User: Which surface of the target, a NUDIX domain-containing protein from Streptomyces, does this minibinder cover?

Target: MPTPPHPRTASAPFEQDPAAPPRTGPGYRPLTEVVLLALRSDGRVALVRRAGCPDQGQLALVGGRLEPAEWLDEAACRQASHALGIQVDVQDIELSGLLHYRSEQGAGRLCTVFATQHWSGEPRNAAPLKHSEVVWADPGGPPADCRPLTHAVLNQYVAGTLYGALAMPAAG

Starting binder: MRRITYFFFLYFKVKKLMKEKNADDESWELFRKGQEINKEAWDIEDREERFETRQEAEKYLYEVLERLKKS

Model: It covers strands and loops around target Leu39 and Gln117, an acidic stretch from Asp89 to Glu94, and a helix bearing Tyr157. All structures and binding outcomes here are computed rather than measured.

User: What does the double replacement F12L/R50S do?

Model: Predicted binding is greatly reduced. Binder Phe12, in helix 1, rests against target Pro139, Tyr157 and Val158, while Arg50, in helix 3, forms a salt bridge with target Asp92. The mutant cannot be placed reliably, and either shortened side chain could be responsible.

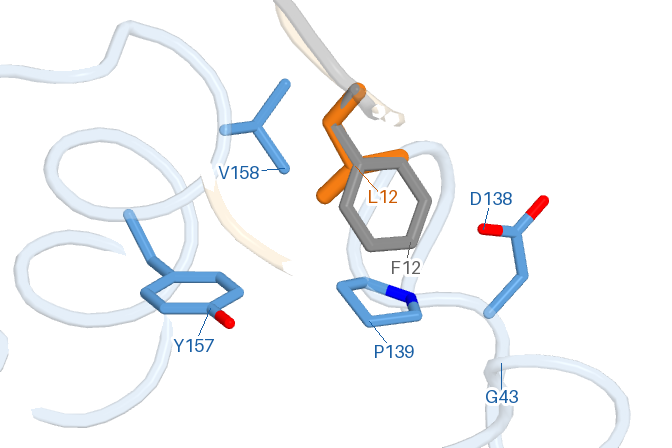
F12L laid onto the earlier pose near target Pro139, Tyr157 and Val158, with the old side chain gray, the new one orange and target residues blue. In every panel, a dashed line is a polar contact in that particular model; only those that persist from model to model count as bonds in the text.

User: And R47E?

Model: The calculation disfavors it. Binder Arg47, in helix 3, pairs with target Asp89 and Asp92. The mutant's pose is uncertain, but glutamate probably turns attraction to those carboxylates into repulsion.

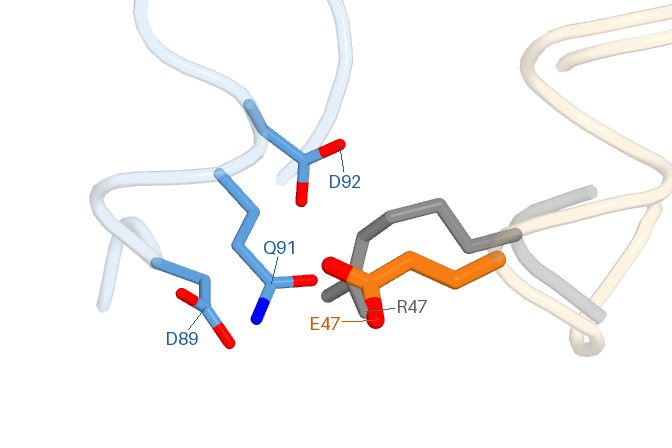
R47E beside target Asp89, Gln91 and Asp92.

User: How does R50L/R54S fare?

Model: The modelled interface deteriorates sharply. Binder Arg50 meets target Asp92 and His118, and Arg54, a turn along helix 3, hydrogen-bonds to the target's Gln117 backbone. No dependable pose emerges. Leucine and serine lack arginine's charge and reach, a plausible cause, though their effects cannot be separated.

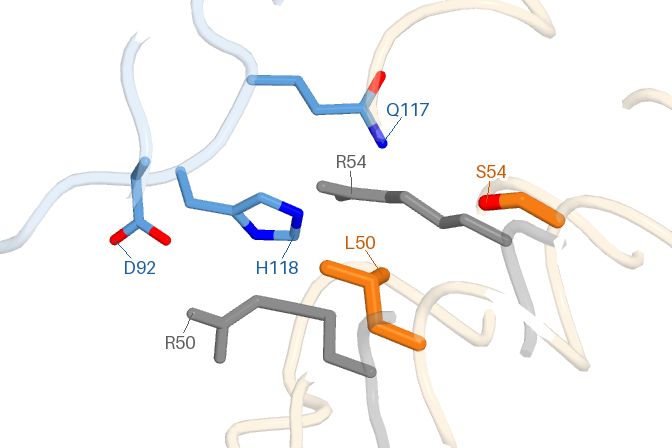
R50L/R54S with target Asp92, Gln117 and His118.

User: What about F9I, in helix 1?

Model: Predicted binding is essentially unchanged, so the starting binder remains the best design so far. Its Phe9 touches target Tyr157 and Gly160, with a backbone hydrogen bond to Tyr157. Isoleucine keeps only the Tyr157 packing. Binder Arg2 also loses its bond to target Ile93, but binder Thr5 gains one to target Glu94, perhaps compensating.

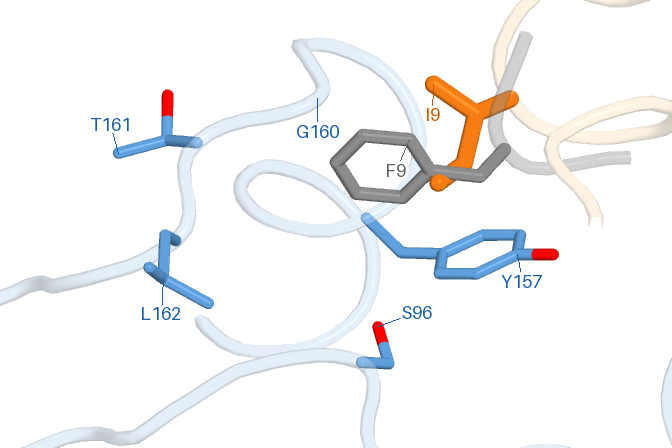
F9I near target Ser96, Tyr157 and Gly160.

User: What happens with Y6N/F9M?

Model: The modelled interface improves, making this the best design so far. Binder Met9 keeps phenylalanine's contacts and adds target Ser96, possibly because its flexible chain follows the surface. Binder loop residue 6 only grazes the target, at Leu95 before and Glu94 after. Methionine offers the more visible explanation, but the gain belongs to the pair.

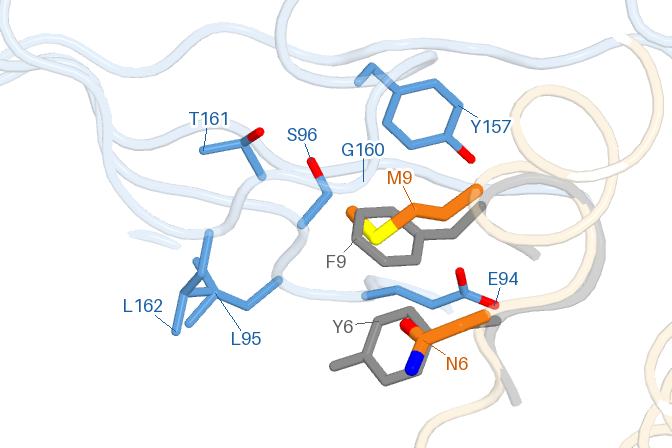
Y6N/F9M with target Glu94, Leu95, Ser96, Tyr157 and Gly160.

User: And adding F8W to that design?

Model: The calculation shows no real preference, so Phe8 stays. This helix 1 residue lies against target Leu39, Gly43, Gln117 and Tyr157. Tryptophan keeps these, reaches target Asp42 and hydrogen-bonds to Gln117, while binder Lys39 loses touch with target Ser41.

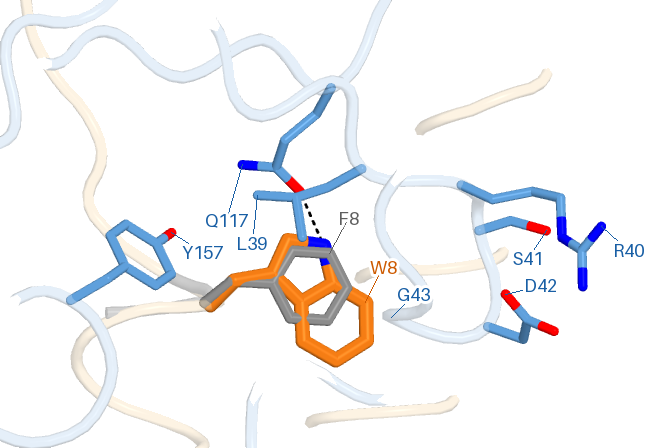
F8W among target Leu39, Asp42, Gly43, Gln117 and Tyr157.

User: How does M9I compare?

Model: Predicted binding is reduced. Isoleucine still touches target Tyr157 but gives up the backbone bond to it and the contacts with target Ser96 and Gly160, although binder Arg2 regains its bond to target Ile93. A shorter, beta-branched side chain seems to fit less well than methionine, even though it matches phenylalanine in the starting binder.

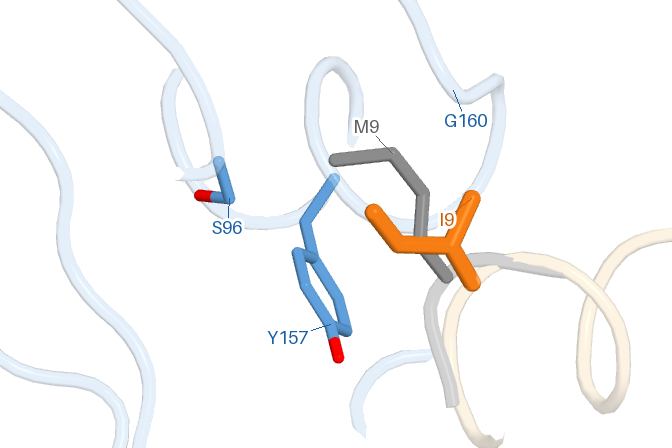
M9I beside target Ser96, Tyr157 and Gly160.

User: What does F7R/K13R do?

Model: It is strongly disfavored by the calculation. In helix 1, binder Phe7 only brushes target Gln117, and Lys13 skims target Val158 and Ala159. The mutant has no trustworthy pose, and such marginal contacts do not explain so large a loss.

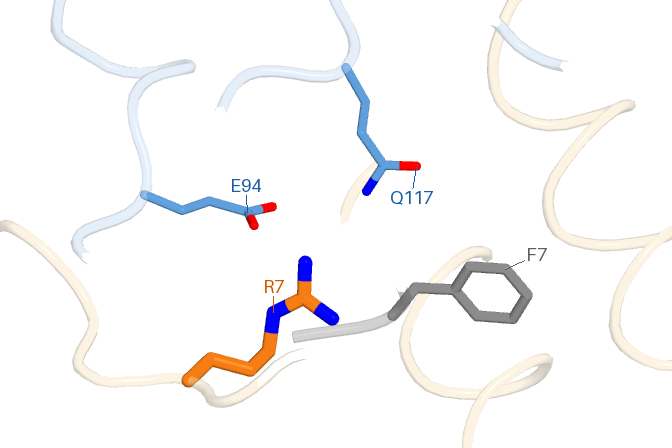
F7R laid onto the earlier pose, near target Glu94 and Gln117.

User: What about W42Y, in helix 2?

Model: Predicted binding is improved, and this mutant becomes the best design so far. Binder Trp42 leans on target Ser41, Gln117 and Trp119. Tyrosine leaves Trp119 but packs against target Leu39 and Arg40 and hydrogen-bonds to their backbones. Its hydroxyl probably anchors the ring to exposed main chain.

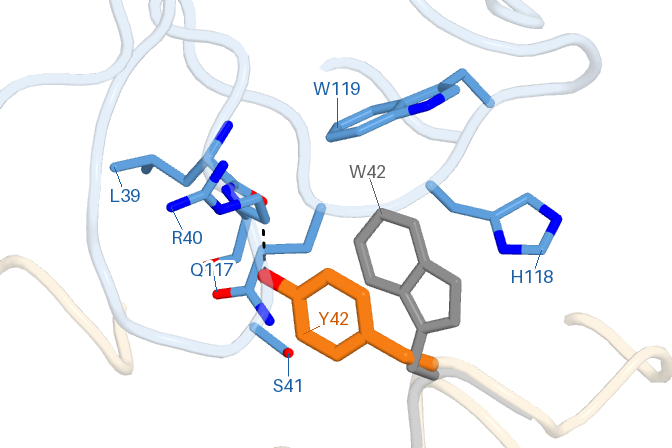
W42Y with target Leu39, Arg40, Ser41, Gln117 and Trp119.

User: And M9Y/Y42H?

Model: Here the modelled interface deteriorates greatly. Binder Tyr9 loses target Ser96 but adds a hydrogen bond to the target's Gly160 backbone. Binder His42 retains only target Ser41, presumably being too short to make tyrosine's backbone bonds. That looks like the larger loss, though neither replacement is tested alone.

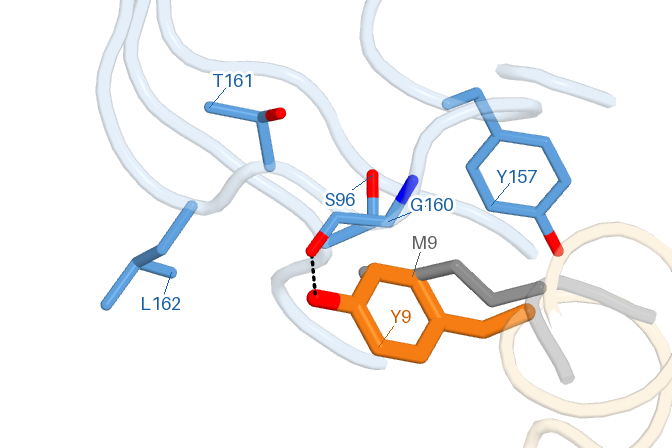
M9Y near target Ser96, Tyr157 and Gly160.

User: How does I4Q, in the N-terminal loop, fare?

Model: The calculation favors it, and it joins Y6N/F9M/W42Y in the best design so far. Binder Ile4 hardly reaches target Glu94, whereas glutamine packs against Glu94 and Leu95 and hydrogen-bonds to the Leu95 backbone. An amide apparently suits this strand's polar main chain. Elsewhere, binder Thr5 loses its bonds to target Glu94, Phe12 gains target Gly43, and Tyr42 trades packing against target Leu39 for a bond to Gln117.

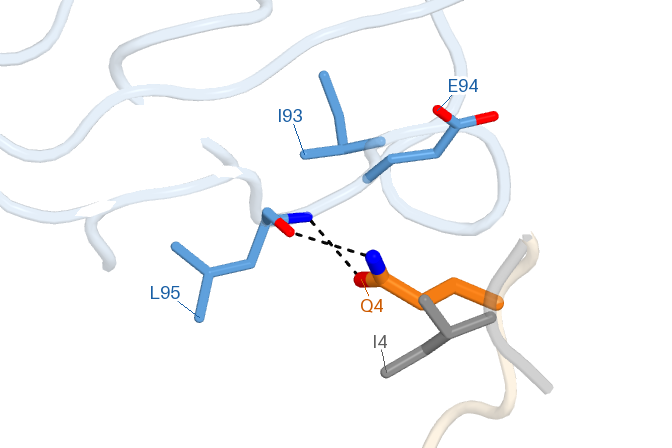
I4Q beside target Ile93, Glu94 and Leu95.

User: What if Y42W now restores tryptophan?

Model: Predicted binding is reduced, so Tyr42 stays. Tryptophan rests on target Gln117, His118 and Trp119 without tyrosine's hydrogen bonds to target Leu39, Arg40 and Gln117. Binder Arg54 gains a bond to Gln117, yet the reversal again suggests that the hydroxyl matters more than ring size.

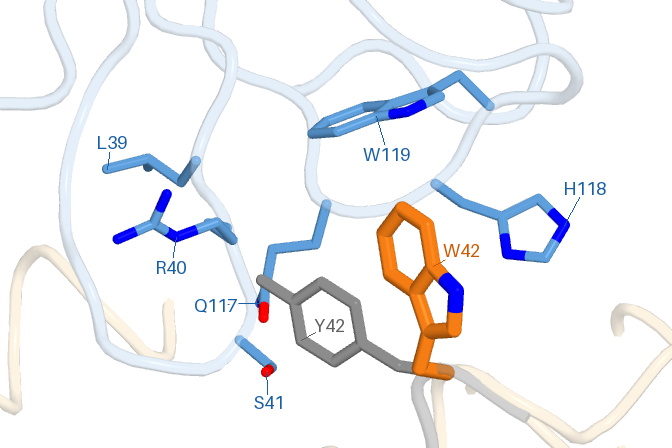
Y42W with target Leu39, Arg40, Gln117, His118 and Trp119.

User: What does F8W do in this background?

Model: The modelled interface holds about level, and the replacement is not kept. Tryptophan adds target Ser41, Asp42 and a Gln117 hydrogen bond to phenylalanine's contacts, and binder Lys13 gains a backbone bond with target Val158. However, binder Phe12 and Lys39 lose target Gly43 and Ser41 respectively, so the larger ring may be taking over its neighbours' contacts.

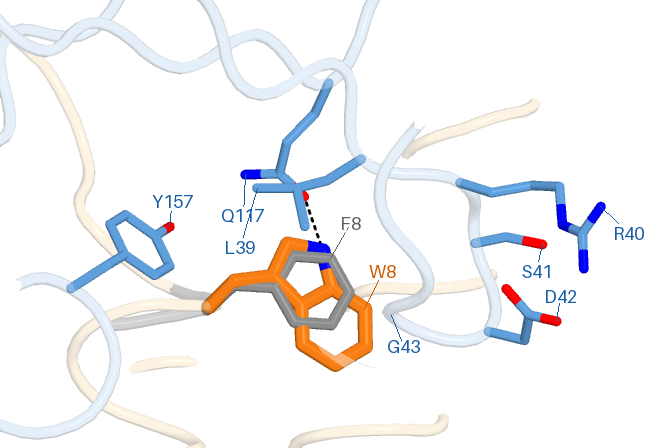
F8W near target Ser41, Asp42, Gly43 and Gln117.

User: And K16G?

Model: Predicted binding is about the same, and Lys16 is retained. Neither lysine nor glycine at this helix 1 position makes lasting contact with the target. Glycine generally destabilizes helices, but no such cost is evident here.

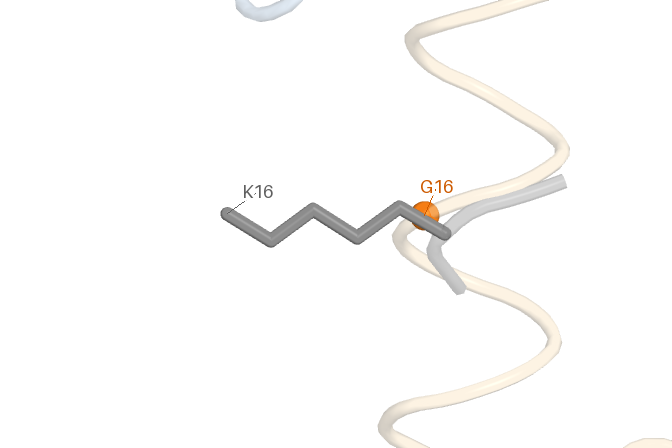
K16G, with no target residue close enough to be drawn.

User: How about F8W/I37T?

Model: The calculation is indifferent, and neither replacement is carried forward. Binder Trp8 again adds target Ser41, Asp42 and the Gln117 bond, while binder Phe12 loses target Gly43. Binder position 37, in helix 2, has no consistent target contact as either isoleucine or threonine.

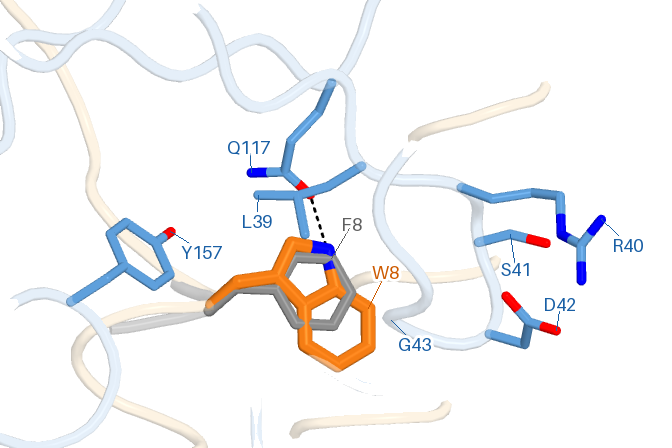
F8W with target Leu39, Ser41, Asp42, Gln117 and Tyr157.

User: What happens with F8Y/M9F?

Model: Predicted binding is roughly unchanged, leaving the best design so far in place. Binder Tyr8 keeps phenylalanine's packing and adds hydrogen bonds to the backbones of target Ser41 and Gly43. Binder Phe9 keeps methionine's contacts and reaches target Leu162. The new bonds may merely repay the cost of removing water from the hydroxyl.

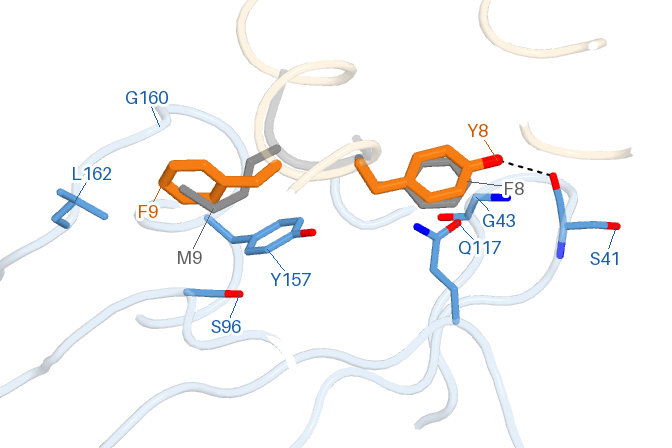
F8Y/M9F among target Ser41, Gly43, Ser96, Tyr157 and Leu162.

User: Which design comes out best overall?

Model: The I4Q/Y6N/F9M/W42Y mutant, whose interface is confidently modelled and whose predicted binding is greatly improved over the start.

Final binder: MRRQTNFFMLYFKVKKLMKEKNADDESWELFRKGQEINKEAYDIEDREERFETRQEAEKYLYEVLERLKKS

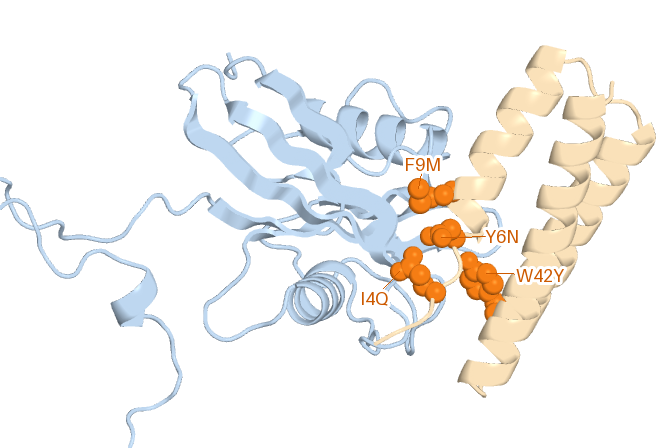
The whole final complex, with the target pale blue, the binder pale orange and side chains that differ from the start as orange spheres.

User: What does this target want from a binder?

Model: The predictions favor side chains that hydrogen-bond to exposed target backbone at two places: binder Tyr42 to target Leu39 and Arg40, and binder Gln4 to target Leu95.

They also favor a hydrophobic helix face around target Tyr157, built from binder Phe8, Met9 and Phe12. Phenylalanine suffices at position 8, where tryptophan adds contacts without predicted benefit. At position 9, methionine outperforms isoleucine, while phenylalanine is tolerated alongside Tyr8. On helix 3, the favored designs keep Arg47 and Arg50 facing the target's aspartates and Arg54 reaching the target's Gln117 backbone.

The calculations argue against glutamate at binder position 47 and against tryptophan in place of Tyr42. The largest predicted losses come from F12L/R50S, R50L/R54S, F7R/K13R and M9Y/Y42H, so those combinations are best avoided, although no single replacement in them can be blamed.